Reading an antibody interface with a FeoA-like domain

The target, a ferrous iron transporter FeoA-like domain-containing protein from Flammeovirga: MISLDTLPIGVVGIISEFSDKVVGSRLIELGLYPGKRIQVVRKAPFNGGLYIKSDKNAFAIGLTEAKSVFTTTD

The starting binder, an antibody Fv: VH: EVQLVESGGGLVQPDGSLRLSCAVSGYTFVSTLTINWIRQAPGKGLEWVASVLPGGFKYYNPSVKGRITISRDDSKNTFYLQMNSLRAEDTAVYYCARTDVESGGGEFDVWGQGTLVTVSS VL: DIQLTQSPSSLSASVGDRVTITCRASQSLILMSINNLNWYQQKPGKAPKLLIYAASSLQSGVPSRFSGSGSGTDFTLTISSLQPEDFATYYCQQTRDLPYTFGQGTKVEIK

Predicted starting complex, target first:
Amino acid sequence: MISLDTLPIGVVGIISEFSDKVVGSRLIELGLYPGKRIQVVRKAPFNGGLYIKSDKNAFAIGLTEAKSVFTTTD
Amino acid sequence: EVQLVESGGGLVQPDGSLRLSCAVSGYTFVSTLTINWIRQAPGKGLEWVASVLPGGFKYYNPSVKGRITISRDDSKNTFYLQMNSLRAEDTAVYYCARTDVESGGGEFDVWGQGTLVTVSS
Amino acid sequence: DIQLTQSPSSLSASVGDRVTITCRASQSLILMSINNLNWYQQKPGKAPKLLIYAASSLQSGVPSRFSGSGSGTDFTLTISSLQPEDFATYYCQQTRDLPYTFGQGTKVEIK
Repeated sequence: MISLDTLPIGVVGIISEFSDKVVGSRLIELGLYPGKRIQVVRKAPFNGGLYIKSDKNAFAIGLTEAKSVFTTTD
Repeated sequence: EVQLVESGGGLVQPDGSLRLSCAVSGYTFVSTLTINWIRQAPGKGLEWVASVLPGGFKYYNPSVKGRITISRDDSKNTFYLQMNSLRAEDTAVYYCARTDVESGGGEFDVWGQGTLVTVSS
Repeated sequence: DIQLTQSPSSLSASVGDRVTITCRASQSLILMSINNLNWYQQKPGKAPKLLIYAASSLQSGVPSRFSGSGSGTDFTLTISSLQPEDFATYYCQQTRDLPYTFGQGTKVEIK
């Protein structure tokens, strides 16, 4: 299980849990819930955050928040 | 226009049970809503009680843990607050409120009118 | 739990006055690049009404005499010219961490 900020670009992760409940609640409201497939598309320079996608939707997430999102990989 | 209407309040004996309802109208995709319950004892401030999110994820105030269950029935556009083992301190007006998910800040942008629960001694 | 302390607990003011209410949080309310601090108005017998979200964003339909400011732990709600319909109790609320919490309220009375 690895945090989203360490998931390599192009690798599909499956959201497993959140260490910050409020970050989790807001992502759940955007459709990014446990069991959902997620992928990092780009990483901003200088640790500026992540551009992620799930299904047809894309999102920006801060690096600090990404550290609280945990994924599994196959 | 989204509207929330609470119902189910009333007079109940200590250690009794009551189920509150929050009916939603004016919104097509109820399954995407986050609904919160907030209570206010007479003459007192506001206390967050519980939230239910899309997919049925739930959070509770520790002050009510084990006695209150929040749920949703998307087919009826209705959210529920089941309250058990009621105590005098549970006497309050209970509001349901929607989280505005578009802002990303978690604020409650639409509120119902409230329903009064009185726990008599 | 994050505690919110409002000041003052009550005040009396005249129509046309500038009113300021403060809210101090026991911890920073910054998460996801926003200040997770909201302001509500509540009139007697009525449900709360959202005025300000994310510390400074004005809710749709709320008069422009209401404004919010502050960051981190210190926040202010300002009514630039108090009107008769502004007689109410005002609450700040944090949504940074569970349980969500409200300030104790500030009652604004017309003198």

The site is mostly a helical stretch of the target from Lys21 to Glu29, together with Glu65, the strand residue Ile61 and the loop residues Asp20, Tyr33 and Pro34. It mixes charged side chains with hydrophobic ones such as Val22, Val23 and Ile28. Residues are numbered sequentially along each chain, rather than by an antibody scheme.

Nothing here was measured in a lab: every structure and every outcome is a computed prediction. Each variant is built on the current lead, the best design so far, and compared with it.

In the starting design, heavy-chain Phe57 in CDR-H2 rests against the target's Ile28, Tyr33 and Pro34. How would Phe57→Arg change engagement with the target?

Prediction: It weakens engagement greatly, and the starting design remains the lead. The variant cannot be placed reliably on the target. A flexible, charged side chain is probably a poor substitute for an aromatic ring on this largely nonpolar patch.

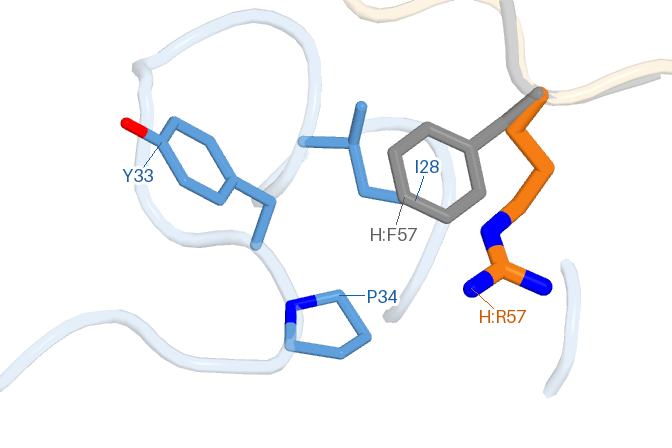
Heavy-chain Phe57→Arg laid onto the earlier pose near the target's Ile28, Tyr33 and Pro34, with the old side chain gray, the new one orange and target residues blue. Only one of the repeated predictions is pictured each time, with dashes for its possible hydrogen bonds; some don't hold up in repeat predictions, and the text doesn't count them.

Heavy-chain Gly105 in CDR-H3 makes a backbone hydrogen bond to the target's Arg26. Light-chain Met32 in CDR-L1 lies against Arg26 and Glu65, its backbone hydrogen-bonded to the latter. Were the binder to carry Gly105→Ala + Met32→Phe, how would it fare?

Prediction: Likely better, and both mutations enter the lead. Phe32 keeps the methionine's contacts and also reaches the target's Val23, while Ala105 loses the hydrogen bond and only grazes Arg26. The broader hydrophobic surface of the ring is a plausible cause, though the two mutations are not separated.

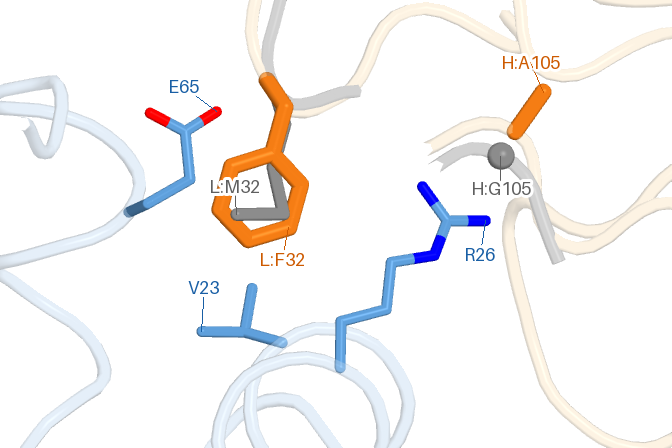
Light-chain Met32→Phe and heavy-chain Gly105→Ala with the target's Val23, Arg26 and Glu65.

Light-chain Leu31 touches the target's Val22, Val23 and Glu65, beside the new Phe32 on Val23, Arg26 and Glu65. Leu31→Ile + Phe32→Ile: keep or toss, binding-wise?

Prediction: Toss; modelled binding is far worse. Ile31 loses Val22 and Ile32 loses Val23. Isoleucine is hydrophobic too, so the loss suggests that shape and reach matter here as well.

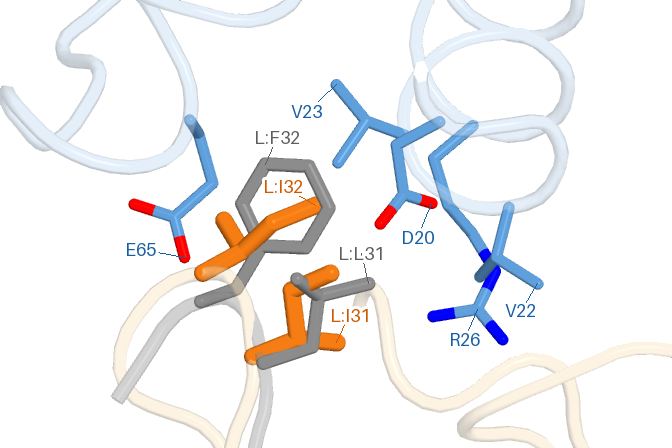
Light-chain Leu31→Ile and Phe32→Ile with the target's Asp20, Val22, Val23, Arg26 and Glu65.

In the current lead, heavy-chain Tyr59 in CDR-H2 leans on the target's Ser25, heavy-chain Gly104 in CDR-H3 bonds to Arg26 through its backbone, and light-chain Leu31 covers Val22, Val23 and Glu65. How would Tyr59→Ala + Gly104→Asn + Leu31→Met change engagement?

Prediction: It weakens engagement sharply, so the lead stays. Asn104 and Met31 preserve the old contacts, but Ala59 has no lasting contact, and heavy-chain Thr34 loses its hydrogen bond to the target's Glu29. Removing the tyrosine ring may contribute, and a few new light-chain contacts do not compensate.

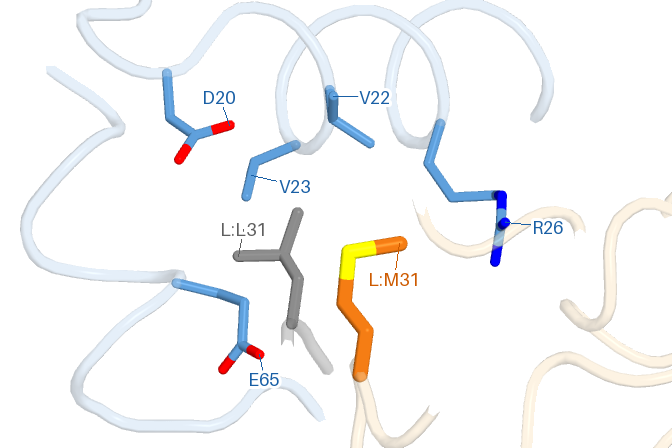
Light-chain Leu31→Met with the target's Asp20, Val22, Val23, Arg26 and Glu65.

Heavy-chain Leu53 in CDR-H2 sits against the target's Ser25, Ile28 and Glu29. With Leu53→Arg, how would the binder compare with the current lead?

Prediction: Likely worse, and the leucine stays. Arg53 hydrogen-bonds to Ser25 and still touches Ile28 and Glu29, but forms no salt bridge with the glutamate. Heavy-chain Thr99 gains a bond to Glu29, while heavy-chain Thr34 and Val101 let go of it and Phe57 loses Pro34. The long arginine seems to unsettle its neighbors more than its new bonds repay.

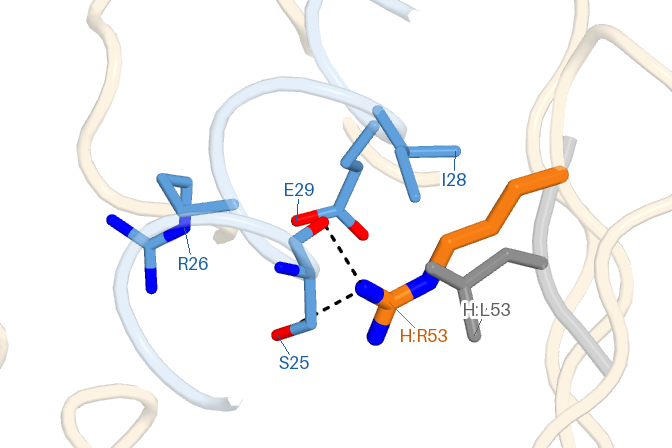
Heavy-chain Leu53→Arg with the target's Ser25, Arg26, Ile28 and Glu29.

Return to heavy-chain Tyr59 on the target's Ser25, heavy-chain Gly104 on Arg26, and light-chain Leu31 on Val22, Val23 and Glu65. Tyr59→Phe + Gly104→Asp + Leu31→Arg: keep or toss?

Prediction: Toss; expected binding falls steeply, and no trustworthy complex emerges. Putting a charge against the valines could be costly, but so could the aspartate or the loss of the tyrosine hydroxyl.

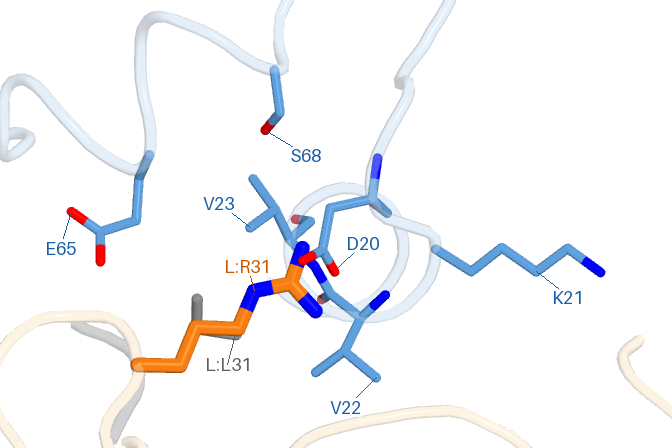
Light-chain Leu31→Arg laid onto the earlier pose near the target's Asp20, Lys21, Val22, Val23, Glu65 and Ser68.

Light-chain Thr95 in CDR-L3 hydrogen-bonds to the target's Arg26 through both backbone and side chain, and light-chain Leu31 still covers Val22, Val23 and Glu65. What would Leu31→Val + Thr95→Ala do to engagement?

Prediction: It weakens engagement, and neither is adopted. The shorter Val31 only brushes its partners, and Ala95, lacking a hydroxyl, retains just the backbone bond. Either loss could account for the drop, which comes despite light-chain Phe32 gaining the target's Leu27 and Ile61.

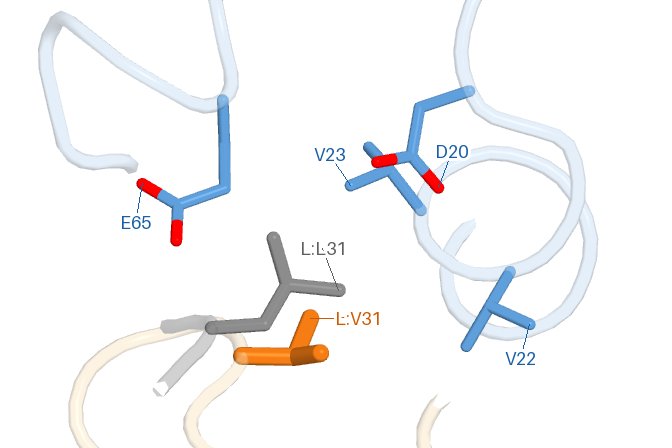
Light-chain Leu31→Val with the target's Asp20, Val22, Val23 and Glu65.

Heavy-chain Gly104 meets the target's Arg26 with a backbone hydrogen bond. Were the binder to carry Gly104→Asn alone, how would it fare?

Prediction: Likely on par with the current lead, which keeps its glycine. The bond survives, as it needs no side chain. This suggests that the earlier drop with Tyr59→Ala + Gly104→Asn + Leu31→Met came mainly from the other two mutations.

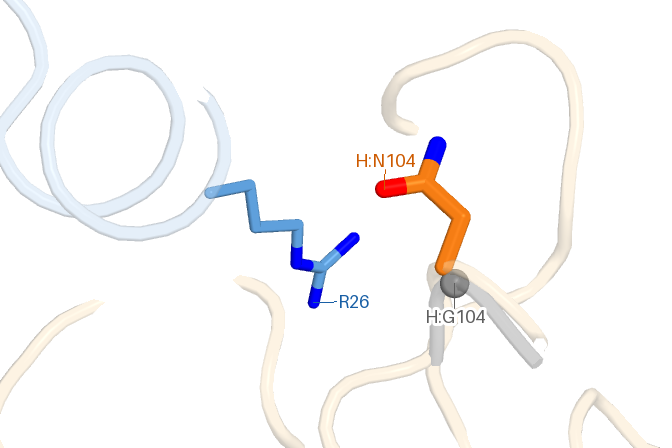
Heavy-chain Gly104→Asn with the target's Arg26.

Heavy-chain Thr99 in CDR-H3 grazes the target's Glu29, light-chain Ile34 in CDR-L1 grazes Arg26, and light-chain Leu31 rests on Val22, Val23 and Glu65. Thr99→Ser + Leu31→Ala + Ile34→Tyr: keep or toss?

Prediction: Toss; computed binding is much poorer, and the binder's position becomes uncertain. Alanine probably leaves the valines uncovered, and tyrosine might crowd the loop, but no single cause can be picked out.

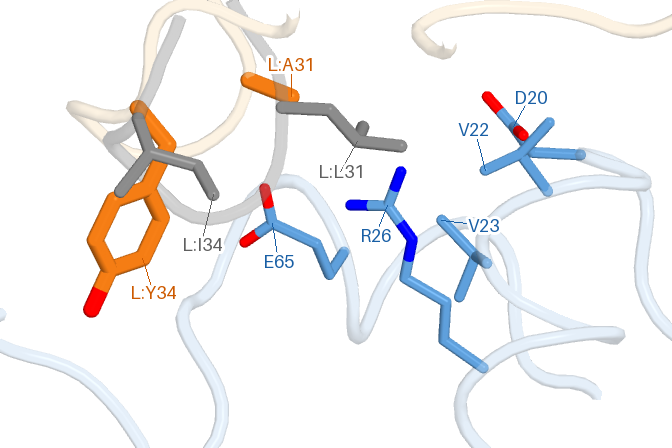
Light-chain Leu31→Ala and Ile34→Tyr laid onto the earlier pose near the target's Asp20, Val22, Val23, Arg26 and Glu65.

Heavy-chain Gly106 in CDR-H3 lightly touches the target's Arg26. Light-chain Phe32 lies against Val23, Arg26 and Glu65, and light-chain Ser33 just reaches Glu65. How would Gly106→Glu + Phe32→Tyr + Ser33→Pro change engagement?

Prediction: It weakens engagement severely, leaving the lead unchanged. There is no dependable structure to inspect. Proline could distort the backbone that bonds to Glu65, and the added hydroxyl or glutamate might not fit.

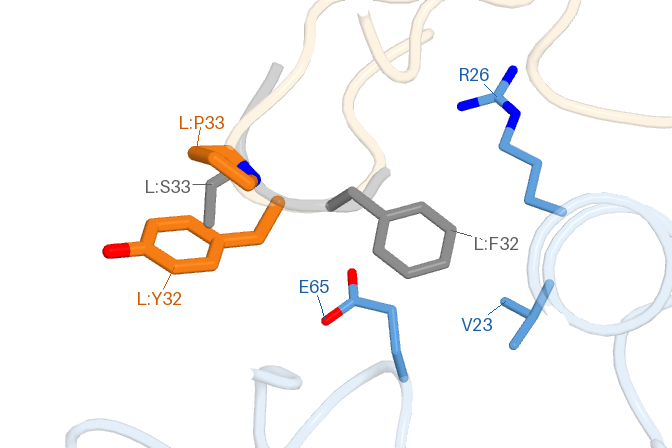
Light-chain Phe32→Tyr and Ser33→Pro laid onto the earlier pose near the target's Val23, Arg26 and Glu65.

Consider heavy-chain Tyr59 against the target's Ser25, light-chain Phe32 against Val23, Arg26 and Glu65, and light-chain Ile34 at the edge of Arg26. How would a binder with Tyr59→Asn + Phe32→Ile + Ile34→Met fare?

Prediction: Likely far worse than the current lead, which stands. Asn59 gains a hydrogen bond to Ser25, but Ile32 again misses Val23, Met34 makes no stable contact, and light-chain Arg96 loses its salt bridge with the target's Asp20. The new bond apparently cannot offset these losses.

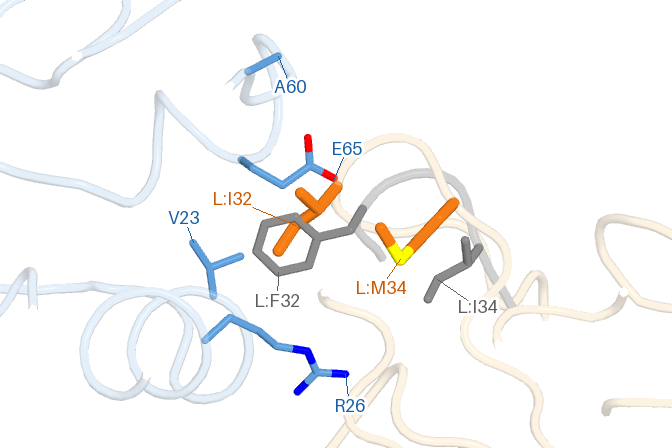
Light-chain Phe32→Ile and Ile34→Met with the target's Val23, Arg26, Ala60 and Glu65.

Light-chain Asn36 in CDR-L1 hydrogen-bonds to the target's Arg26. Asn36→Ala: keep or toss?

Prediction: Toss; modelled binding worsens. Alanine cannot accept the bond and scarcely meets the arginine. Nearby contacts also rearrange, with light-chain Leu31 trading Val23 for Arg26 and heavy-chain Phe57 losing Tyr33. Since this mutation acts alone, it is good evidence that the amide helps hold Arg26.

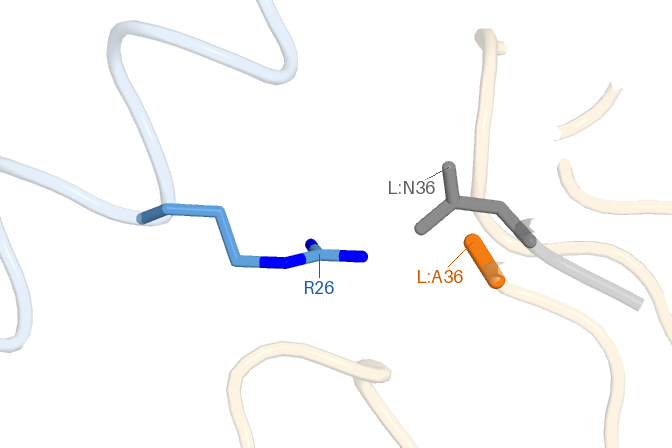
Light-chain Asn36→Ala with the target's Arg26.

Light-chain Tyr100 in CDR-L3 skims the target's Val22 and Ser25. Heavy-chain Gly104 bonds to Arg26, and light-chain Phe32 touches Val23, Arg26 and Glu65. How would Gly104→Asp + Phe32→Ile + Tyr100→Asp affect engagement?

Prediction: It weakens engagement greatly, and all three are dropped. No convincing placement is found. Ile32 and Asp104 have each appeared in poor variants already, and Asp100 swaps a ring for a charge near a valine, so any could be responsible.

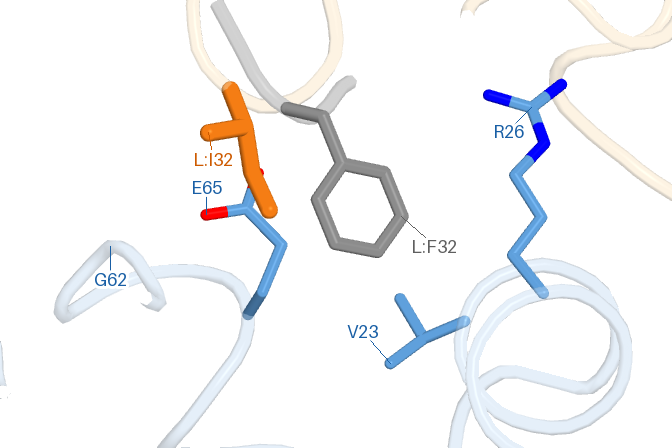
Light-chain Phe32→Ile laid onto the earlier pose near the target's Val23, Arg26, Gly62 and Glu65.

Heavy-chain Gly55 in CDR-H2 has no consistent contact with the target. Were the binder to carry Gly55→Lys, how would it fare?

Prediction: Likely better, and it becomes the current lead. Lys55 reaches the target's Tyr33. Lysine's long carbon chain can lie along an aromatic ring, so it probably extends the interface without giving up an existing contact.

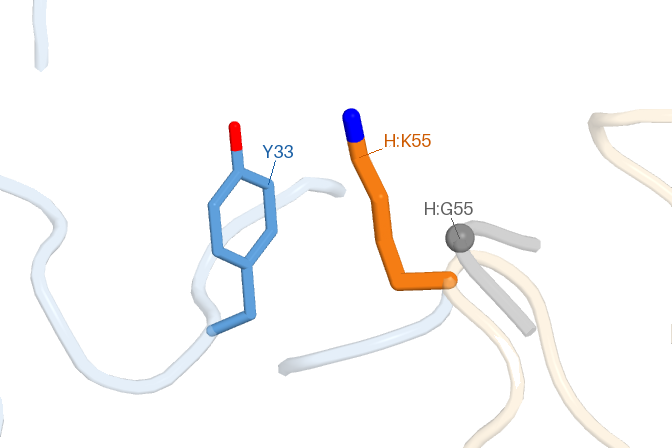
Heavy-chain Gly55→Lys with the target's Tyr33.

Heavy-chain Phe29 in CDR-H1 makes no lasting target contact. In CDR-L3, light-chain Asp97 grazes the target's Val22 and Leu98 touches Lys21. Phe29→Asn + Asp97→Ser + Leu98→Phe: keep or toss?

Prediction: Keep; expected binding improves, and all three join the lead. Phe98 spreads across Lys21, Val22 and Ser25, while Asn29 and Ser97 touch no more than their predecessors. The wider ring is the most visible explanation, though removing a negative charge near the target's Asp20 might also help, and neither is tested alone.

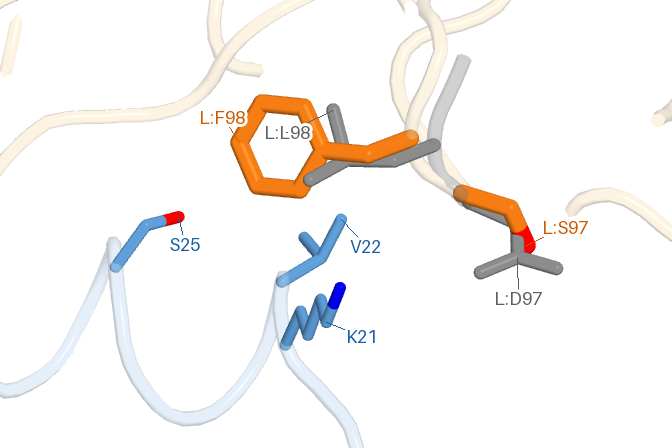
Light-chain Leu98→Phe and Asp97→Ser with the target's Lys21, Val22 and Ser25.

Heavy-chain Thr34 in CDR-H1 hydrogen-bonds to the target's Glu29, which heavy-chain Thr99 also brushes. Light-chain Ser97 just meets Val22. How would Thr34→Arg + Thr99→Ser + Ser97→Val change engagement?

Prediction: It weakens engagement sharply, and the lead holds. Val97 settles against Val22, but Arg34 bonds to the backbone of Glu29 instead of pairing with its charge, and Ser99 loses touch. The binder shifts, so that heavy-chain Leu53, Phe57 and Tyr59 lose the target's Ser25, Pro34 and Lys21, respectively. Arginine may be too long for the threonine's place.

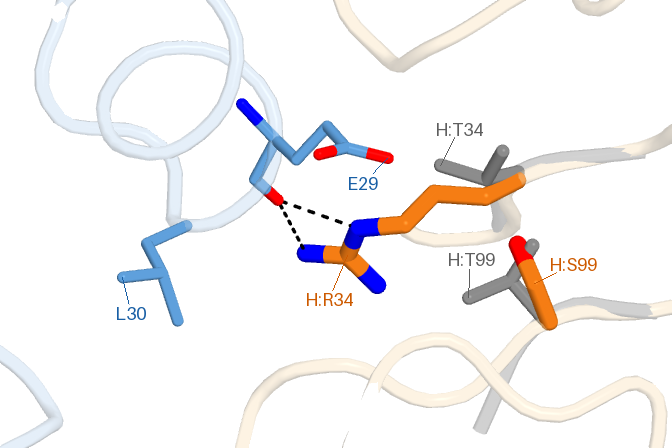
Heavy-chain Thr34→Arg and Thr99→Ser with the target's Glu29 and Leu30, the old binder laid onto the new pose.

The best design overall carries heavy-chain Phe29→Asn + Gly55→Lys + Gly105→Ala and light-chain Met32→Phe + Asp97→Ser + Leu98→Phe. It is predicted to bind far better than the start, with a confidently modelled interface.

Its sequence: VH: EVQLVESGGGLVQPDGSLRLSCAVSGYTNVSTLTINWIRQAPGKGLEWVASVLPKGFKYYNPSVKGRITISRDDSKNTFYLQMNSLRAEDTAVYYCARTDVESGAGEFDVWGQGTLVTVSS VL: DIQLTQSPSSLSASVGDRVTITCRASQSLILFSINNLNWYQQKPGKAPKLLIYAASSLQSGVPSRFSGSGSGTDFTLTISSLQPEDFATYYCQQTRSFPYTFGQGTKVEIK

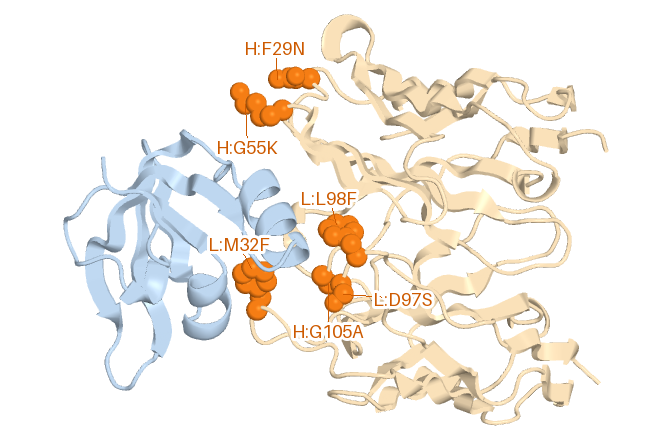
The whole final complex, with the target pale blue, the binder pale orange and the side chains that differ from the start as orange spheres.

What does this target want from a binder? The predictions favor hydrophobic cover over its Val22 and Val23, supplied by light-chain Leu31, Phe32 and Phe98. Every variant replacing Leu31 or Phe32 fares worse, though always with other mutations present. Around the target's Ile28, Tyr33 and Pro34, they favor leucine at heavy-chain 53, an aromatic ring at 57 and a long lysine at 55, with Tyr59 retained against Lys21 and Ser25.

They also favor small, neutral hydrogen-bonding partners for the charges on the target's helix. Arg26 is held by light-chain Asn36 and Thr95 and by the backbone of heavy-chain 104, where glycine or asparagine serves. Glu29 is held by heavy-chain Thr34, with Val101 alongside. At the rim, light-chain Arg96 pairs with the target's Asp20.

The predictions argue against arginine at heavy-chain 53 or 57 and against removing the amide of light-chain Asn36. Less firmly, they discourage arginine at heavy-chain 34 and new acidic residues near the target's Arg26: an opposite charge nearby is not enough to recommend a mutation.